Step by Step: Single and Paired Mutations in a Nanobody Interface

The target is a nucleotidyltransferase domain-containing protein from Chloroflexota, and the binder is a nanobody; residues are numbered sequentially along each chain shown, not by an antibody scheme.

Target sequence: MSAAQKQGVSADTLNKIVEKLVALASPSKIILFGSNARGEATPRSDLDILVIERELTTQHAEALRLGRALRHFMLPIDLVVVSETQFNRYRQVPGTVYYNSQKEGRVLYAQ

Starting nanobody sequence: QVQLVESGGGLVQPGRSLRLSCAASGYTLSTSAVAWYRQAPGKQRELVASIYYGNNTEYADSVKGRFTISRDNGKNTVYLQMNSLKPEDTAVYYCNVQVIDYWGQGTQVTVSS

In silico complex, binder last:
Amino acid sequence: MSAAQKQGVSADTLNKIVEKLVALASPSKIILFGSNARGEATPRSDLDILVIERELTTQHAEALRLGRALRHFMLPIDLVVVSETQFNRYRQVPGTVYYNSQKEGRVLYAQ
Amino acid sequence: QVQLVESGGGLVQPGRSLRLSCAASGYTLSTSAVAWYRQAPGKQRELVASIYYGNNTEYADSVKGRFTISRDNGKNTVYLQMNSLKPEDTAVYYCNVQVIDYWGQGTQVTVSS
Repeated sequence: MSAAQKQGVSADTLNKIVEKLVALASPSKIILFGSNARGEATPRSDLDILVIERELTTQHAEALRLGRALRHFMLPIDLVVVSETQFNRYRQVPGTVYYNSQKEGRVLYAQ
Repeated sequence: QVQLVESGGGLVQPGRSLRLSCAASGYTLSTSAVAWYRQAPGKQRELVASIYYGNNTEYADSVKGRFTISRDNGKNTVYLQMNSLKPEDTAVYYCNVQVIDYWGQGTQVTVSS
């Protein structure tokens, strides 16, 4: 448990990001991963968020749509958006973001 | 600052019920992902139940149908209702605010005859 984890401002912001993503994408799961999930984040670190959707037609278009909706938070957010099928296919493959998020990520939302 | 206080643990006989509480101060739980974990002596900590934004819930298979997680936003508290308790439910139970990876102190639950 770090001193940074006791600050309510960043936690409140993460909760609002989750609420926004749920409203826009109805995801099956939202996972925080990367340095923030490991407690190793610095002020220059991206906020790495994996959004898993039941159905996904165009991955990059969805990531752009969600990213635009999150711009007002003024944070370096790195969104990875995938379908459940792709997540489940690759979550056991070492070296992928799917494997790392499953192994060290923190689940912020599930449906 | 943020504080989580678990309570409601105790010694009970098999088949009985307990309700655990996780009360927060310095942080609003109403929309946050909150989970209950437990750790028995000599075992790794395991997830028991989670409640998410919109009050969606998940349960470990070992407790599904017996345990219910819920929250009361008016009291800024998350509950774990534990019914039909078994000796294998004996553990220290912790609540965790997943967004900030913050843990309470834990409350002991002991189920024995």

Every structure and every outcome described here is computed, with binding effects judged from predicted models of the complex, and nothing has been measured in the laboratory.

The first step is I100L, in CDR3 of the nanobody. In the starting design, which serves as the first baseline, Ile100 rests against Gln5 and Ala11 in a helix of the target. The mutation is predicted to be beneficial, so I100L is carried forward into a new baseline. Leu100 keeps its contact with Ala11 but gives up Gln5. Elsewhere, the binder's Asn56 now reaches the target's Gln111, while the backbone hydrogen bond from Val99 to Arg106 disappears. Isoleucine and leucine are equally greasy and almost equal in size, so the gain probably reflects a better fit of shape, though the contacts alone do not prove it.

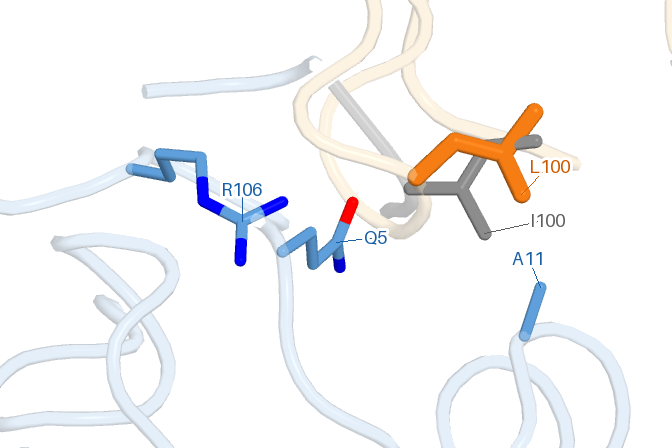
Close-up of I100L, with the old side chain in gray, the new one in orange, and the target's Gln5, Ala11 and Arg106 in blue. Dashes in these pictures mark polar contacts in a single prediction; the description keeps to bonds found in a majority of the models.

The next step changes two CDR1 residues together, Y27L/T31I. In the baseline, Tyr27 lies against the target's Ala11 and hydrogen-bonds to Asn15, and Thr31 hydrogen-bonds to Glu19, all on helices. The pair is predicted to be strongly deleterious, and the baseline stands. The modelled complex has no reliable placement, so there are no new contacts to interpret. Both replacements are purely hydrophobic and cannot make the side-chain hydrogen bonds of the originals, which may explain the loss. This step cannot say which of the two matters more.

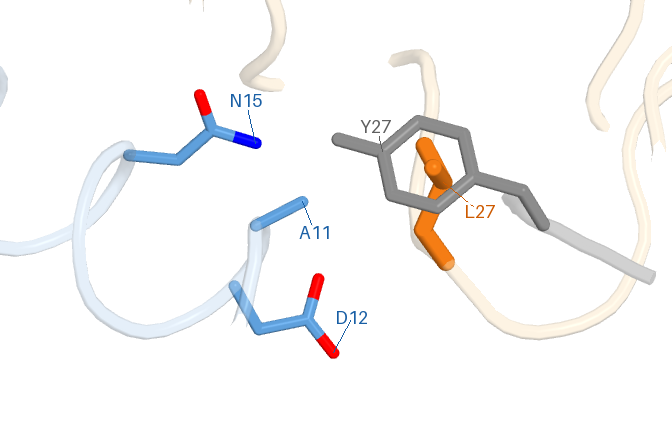
Close-up of Y27L, with the target's Ala11, Asp12 and Asn15.

The double mutation Y27A/Y52L removes two tyrosines, one from CDR1 and one from CDR2. Tyr27 makes the contacts with Ala11 and Asn15 already described. Tyr52 covers a strand at the edge of the target, touching Val107, Leu108, Tyr109 and Ala110. Computed binding goes down sharply, and neither change is kept. Again the model does not settle on a dependable pose. Two aromatic rings are lost at once, a likely reason for the drop, but the share owed to each is unknown.

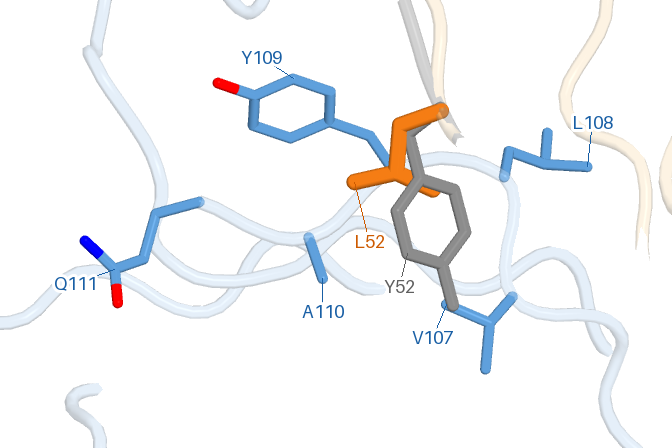
Close-up of Y52L laid onto the earlier design's pose, with the target's Val107, Leu108, Tyr109, Ala110 and Gln111.

In D101R, the charge of a CDR3 residue is reversed. Asp101 sits beside the target's Arg106, a pairing of opposite charges. The mutation is predicted to be neutral, and the baseline keeps its aspartate. Arg101 gains a side-chain hydrogen bond to the backbone of Ala37 and touches Arg38, Gly39 and Arg106. Against that, it places a positive charge close to Arg106, the side chain of Gln98 loses its hydrogen bond to the backbone of Val107, and Val99 no longer touches Asn15. The new contacts may simply offset the like-charge repulsion and the lost ones.

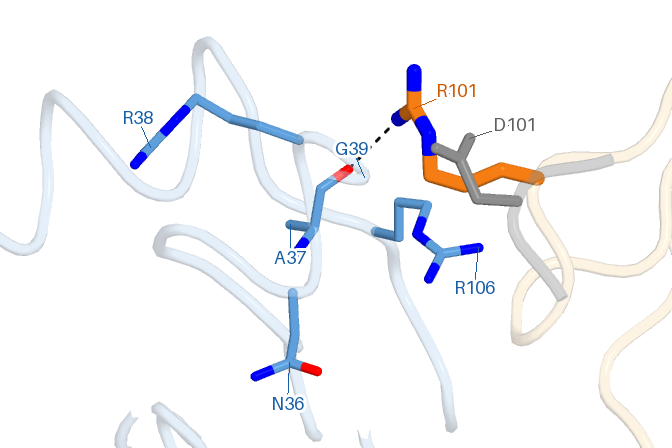
Close-up of D101R, with the target's Asn36, Ala37, Arg38, Gly39 and Arg106.

S32K places a long, charged side chain in CDR1. The small Ser32 it replaces hydrogen-bonds to the target's Asn15. The mutant is predicted to be strongly harmful, and Ser32 stays. No trustworthy arrangement of the complex emerges, so the fate of Lys32 cannot be read. Lysine is much larger than serine and carries a charge, and either property could be poorly tolerated here.

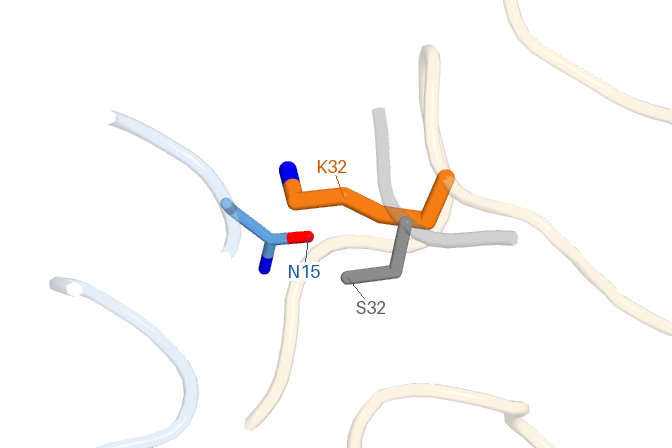
Close-up of S32K, with the target's Asn15.

A33H also enlarges a small CDR1 residue. Ala33 contacts Leu108, a hydrophobic residue in a target strand. The variant underperforms the baseline in silico by a wide margin and is not adopted. The prediction gives no firm pose for it. A likely reason is that histidine is both bulkier and more polar than alanine, a poor exchange beside a leucine.

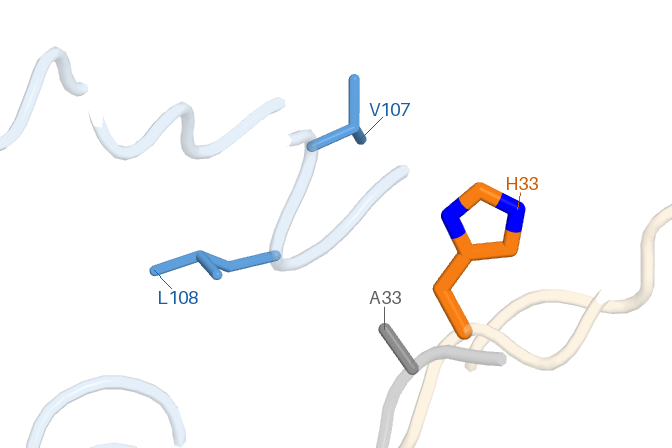
Close-up of A33H, with the target's Val107 and Leu108.

The step T31Y/V99Y brings in two tyrosines, one in CDR1 and one in CDR3. Thr31 hydrogen-bonds to Glu19. Val99 nestles against Ala11, Leu14 and Asn15 on the target's helix. Together the changes are predicted to be strongly deleterious, so the baseline is unchanged. The docked arrangement is too uncertain to show what either tyrosine does. Tyrosine is far larger than valine or threonine, so crowding is a reasonable suspicion, but the two effects are not separated.

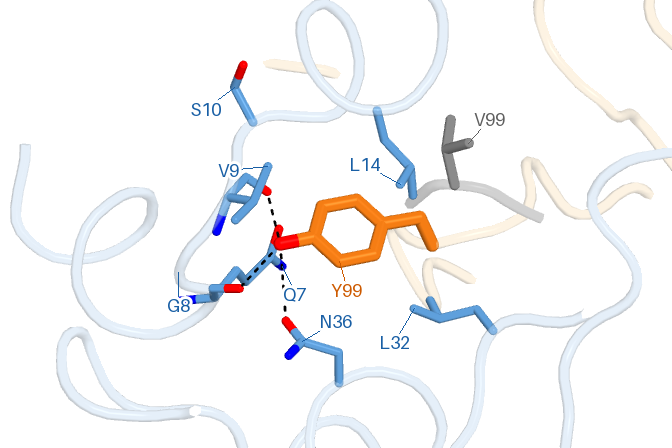
Close-up of V99Y, with the target's Gln7, Gly8, Val9, Ser10, Leu14, Leu32 and Asn36.

L100Y returns to the CDR3 position altered at the start. Leu100 in the baseline touches Ala11. This mutation is predicted to be harmful, and Leu100 is retained. Tyr100 still touches Ala11, and it adds a side-chain hydrogen bond to the backbone of Val9 and a backbone hydrogen bond to Arg106. Its neighbors pay for this: Gln98 loses its bond to the backbone of Val107, Val99 its contact with Asn15, and Asp101 its contact with Arg106. The larger tyrosine probably gains its own contacts at the expense of the rest of the loop, a reminder that contacts at the mutated position are only part of the account.

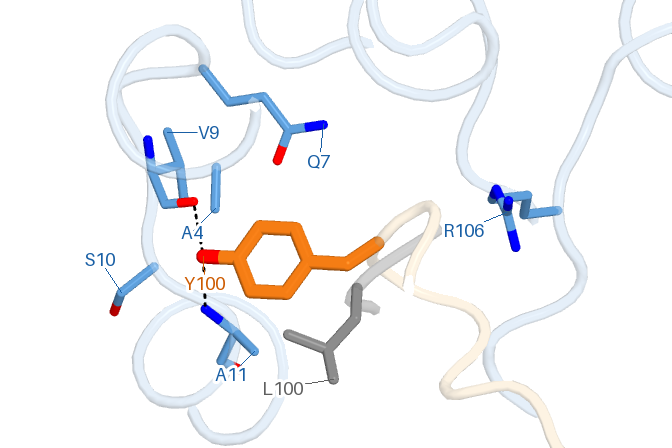
Close-up of L100Y, with the target's Ala4, Gln7, Val9, Ser10, Ala11 and Arg106.

Y52M tests the CDR2 tyrosine by itself. Tyr52 spans Val107, Leu108, Tyr109 and Ala110. Computed binding falls steeply, and the tyrosine remains. The model offers no confident view of Met52. Methionine is hydrophobic and fairly long but has no aromatic ring, so hydrophobic character alone does not seem to be enough at this position.

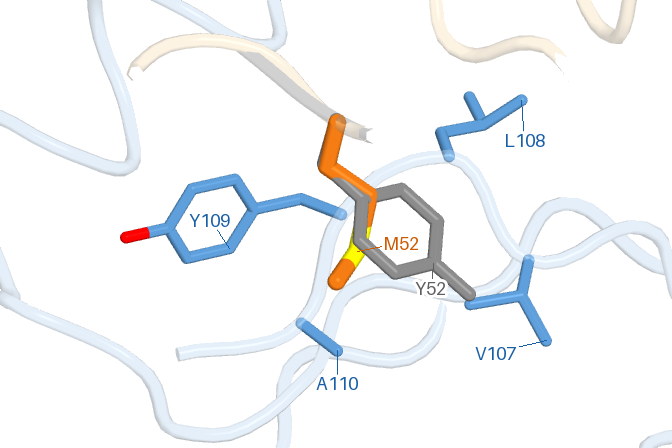
Close-up of Y52M laid onto the earlier design's pose, with the target's Val107, Leu108, Tyr109 and Ala110.

E58P alters another CDR2 residue. Glu58 rests against Ala110 in the target's strand. The mutation is predicted to be strongly deleterious and is dropped. Without a dependable pose, the contacts cannot explain why. Proline removes the negative charge and also restricts the backbone, and either change could be responsible.

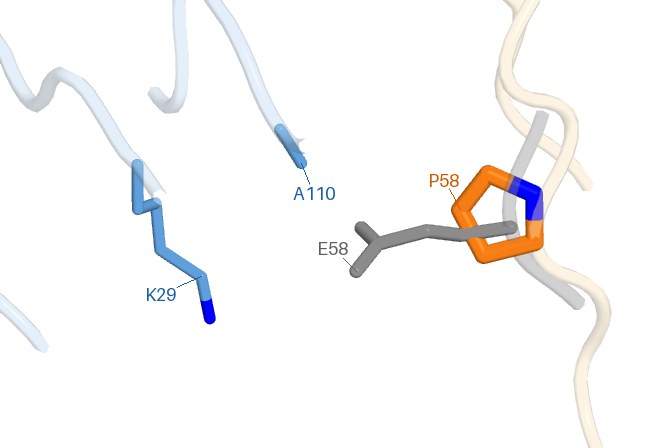
Close-up of E58P, with the target's Lys29 and Ala110.

Y27L now appears without a partner. The tyrosine it removes touches Ala11 and hydrogen-bonds to Asn15. The single mutant underperforms heavily in silico, and Tyr27 is kept. Once more no reliable placement results. Leucine can be hydrophobic beside Ala11 but cannot hydrogen-bond to Asn15, a plausible cause. The step also clarifies the earlier pair Y27L/T31I: losing Tyr27 is enough for a large predicted drop, while the effect of T31I remains unknown.

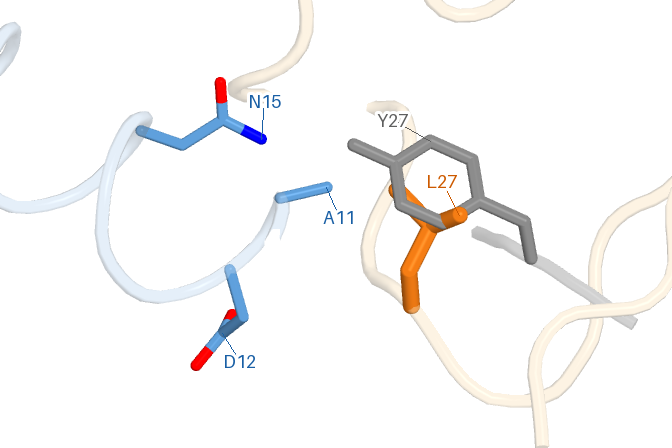
Close-up of Y27L as a single mutation, with the target's Ala11, Asp12 and Asn15.

L100M exchanges one hydrophobic CDR3 side chain for another. Leu100 touches Ala11. The change is predicted to be deleterious, though not drastically so, and leucine stays in the baseline. Met100 still touches Ala11; the one recorded loss is the hydrogen bond from the side chain of Gln98 to the backbone of Val107. Methionine is more flexible than leucine and may fit less well, but the contacts give only a weak explanation.

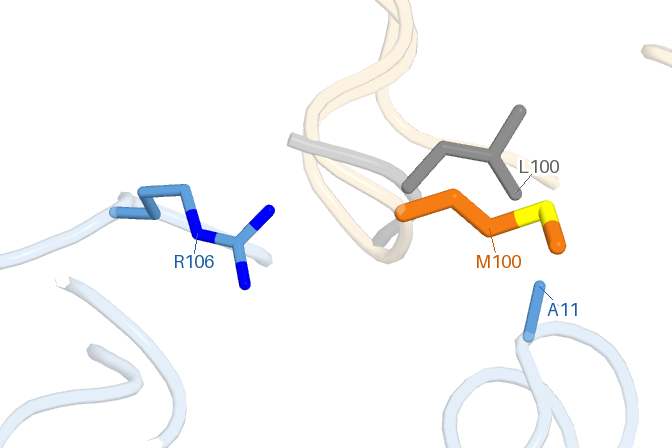
Close-up of L100M, with the target's Ala11 and Arg106.

Q98V replaces a polar CDR3 side chain with a hydrophobic one. Gln98 makes two kinds of hydrogen bond: its backbone bonds to Arg106, and its side chain bonds to the backbone of Val107. The mutant outperforms the baseline in silico, so Q98V joins I100L in a new baseline. Val98 keeps the backbone bond to Arg106, as a change of side chain can allow, but cannot make the side-chain bond. Val99 regains a backbone hydrogen bond to Arg106. Valine has no polar group that needs a partner, which may make it the easier residue to accommodate here.

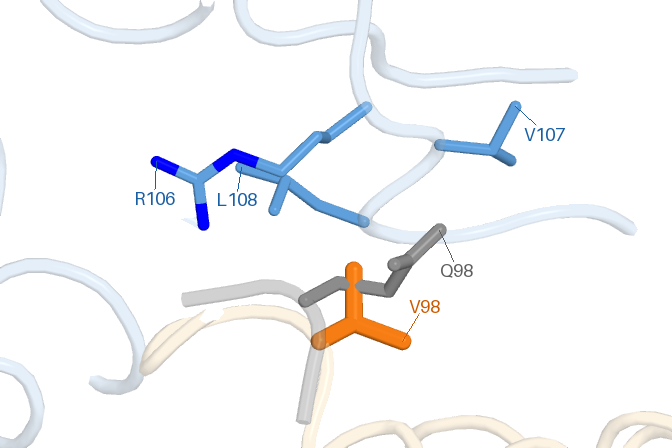
Close-up of Q98V, with the target's Arg106, Val107 and Leu108.

E58L tests the CDR2 glutamate with a different replacement. Glu58 still lies against Ala110. Computed binding goes down by a large amount, and the glutamate is retained. The complex is not confidently placed. Leucine, unlike proline, does not restrict the backbone, yet it fares badly as well. What the two replacements share is the loss of the negative charge, which is the simplest common explanation.

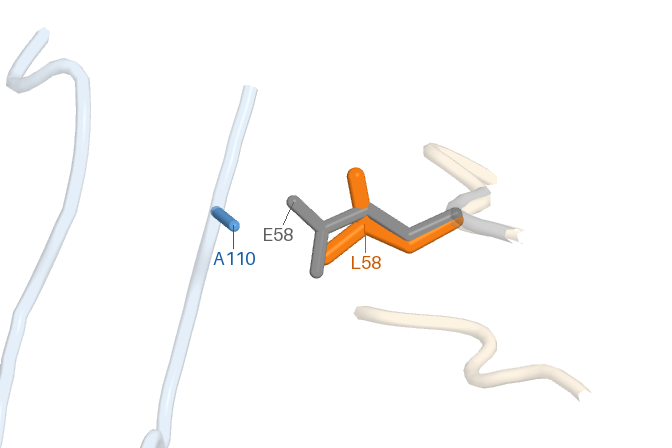
Close-up of E58L laid onto the earlier design's pose, with the target's Ala110.

Y27P puts proline at the CDR1 position where Tyr27 meets Ala11 and Asn15. It is predicted to be strongly harmful, and the baseline does not change. Here the modelled contacts can be followed: Pro27 has no lasting contact with the target, and Val99 loses both its contact with Asn15 and its backbone hydrogen bond to Arg106. Proline lacks the aromatic ring and the hydroxyl group of tyrosine, so the loss of contact is unsurprising, and the damage appears to extend into CDR3.

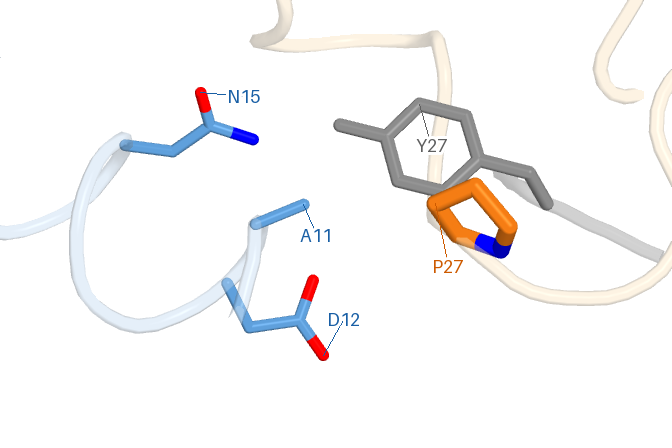
Close-up of Y27P, with the target's Ala11, Asp12 and Asn15.

Y52L/L100M combines a CDR2 change with a CDR3 change. Tyr52 covers Val107 through Ala110, and Leu100 touches Ala11. The pair is predicted to be strongly deleterious, and neither mutation is carried forward. No firm pose is available. L100M alone was harmful to a lesser degree, so the larger drop suggests that losing the aromatic ring at position 52 also costs binding, although the two were not separated on this baseline.

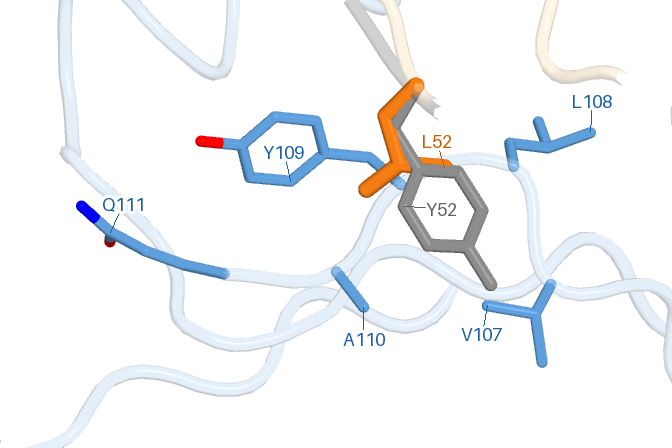
Close-up of Y52L laid onto the earlier design's pose, with the target's Val107, Leu108, Tyr109, Ala110 and Gln111.

N56T/Y102L joins a CDR2 mutation to one in CDR3. Asn56 hydrogen-bonds to Tyr109 and touches Gln111, whereas Tyr102 has no lasting contact with the target. Together they are predicted to be strongly beneficial, and both enter the baseline alongside I100L and Q98V. Thr56 hydrogen-bonds through its side chain to the backbone of Ala110 and still touches Gln111. Leu102, like the tyrosine before it, makes no lasting contact. Glu58 gains a salt bridge with Lys29, while Val99 again loses its backbone bond to Arg106. The new pairing of opposite charges probably helps, but the credit cannot be divided between the two mutations.

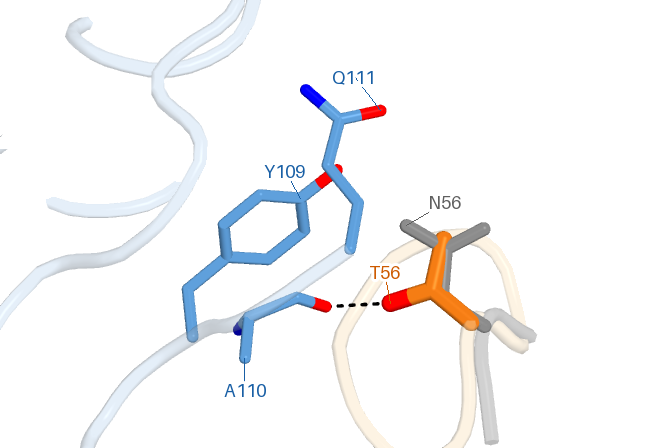
Close-up of N56T, with the target's Tyr109, Ala110 and Gln111.

Y53K replaces a third tyrosine, this one in CDR2. Tyr53 sits among Glu19, Val22 and Tyr109. The mutation is predicted to be strongly deleterious, and the baseline keeps its tyrosine. Lys53 does form a salt bridge with Glu19, and Thr56 now touches Ala110. However, Ser32 loses its hydrogen bond to Asn15, Tyr52 its contact with Leu108, and Thr56 its hydrogen bond to the backbone of Ala110. One salt bridge apparently does not make up for the aromatic surface and the neighboring contacts that are lost.

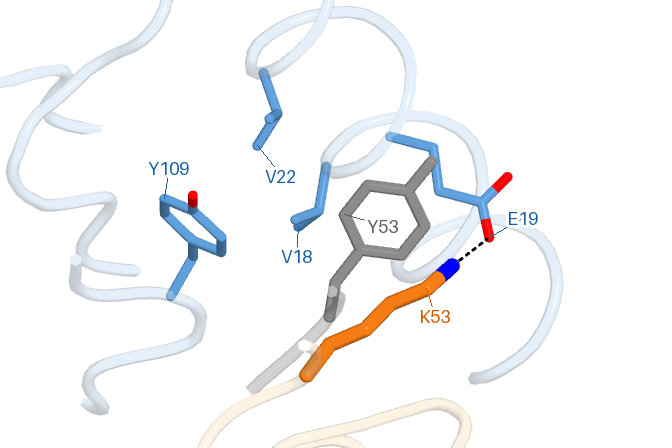
Close-up of Y53K, with the target's Val18, Glu19, Val22 and Tyr109.

T56S trims the CDR2 threonine by one methyl group. Thr56 hydrogen-bonds to the backbone of Ala110 and touches Gln111. The mutation is predicted to be neutral, and threonine remains in the baseline. Ser56 reproduces both contacts. Both residues carry a hydroxyl group, which probably matters more here than the extra methyl.

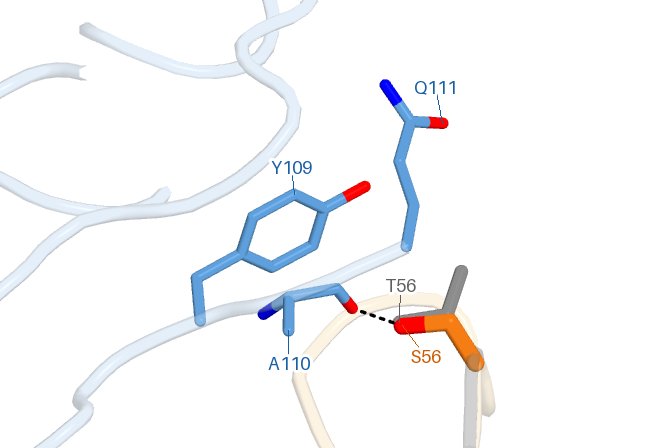
Close-up of T56S, with the target's Tyr109, Ala110 and Gln111.

The best design overall is therefore the baseline carrying I100L, Q98V, N56T and Y102L, and its computed binding is far better than that of the starting nanobody.

Final nanobody sequence: QVQLVESGGGLVQPGRSLRLSCAASGYTLSTSAVAWYRQAPGKQRELVASIYYGNTTEYADSVKGRFTISRDNGKNTVYLQMNSLKPEDTAVYYCNVVVLDLWGQGTQVTVSS

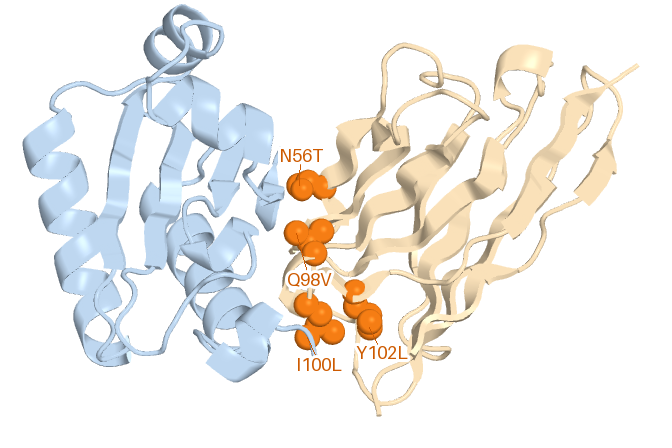
The whole final complex, with the target in pale blue, the binder in pale orange, and the side chains that differ from the start as orange spheres.

Taken together, the predictions favor a binder that grips two surfaces of this target: the helical face around Ala11, Asn15 and Glu19, and the strand from Arg106 to Ala110. Tyrosines carry much of the interface. At position 27, leucine and proline each fail alone, which favors a side chain that is both aromatic and able to hydrogen-bond near Asn15. At position 52, methionine fails alone, and leucine fails in both pairs that contain it. At position 53, lysine fails despite its salt bridge.

Small residues are favored at 32 and 33, where lysine and histidine respectively are predicted to be very harmful. Position 58 favors glutamate, which can pair with Lys29; proline and leucine both do badly. Position 56 favors a small hydroxyl-bearing residue, with threonine and serine about equal, though the gain over asparagine came together with Y102L. In CDR3, valine is preferred to glutamine at 98, and leucine at 100 is preferred to isoleucine, tyrosine and methionine. Position 101 tolerates either aspartate or arginine. The evidence at 31 and 99 is weaker, since their mutations were tested only in pairs.

What the predictions advise against is losing the tyrosines, placing bulk or charge in the small CDR1 positions, and removing the charge at 58. They also caution against judging a mutation by its own new contacts: Tyr100 and Lys53 both gained some, yet each design lost contacts elsewhere and scored worse in silico.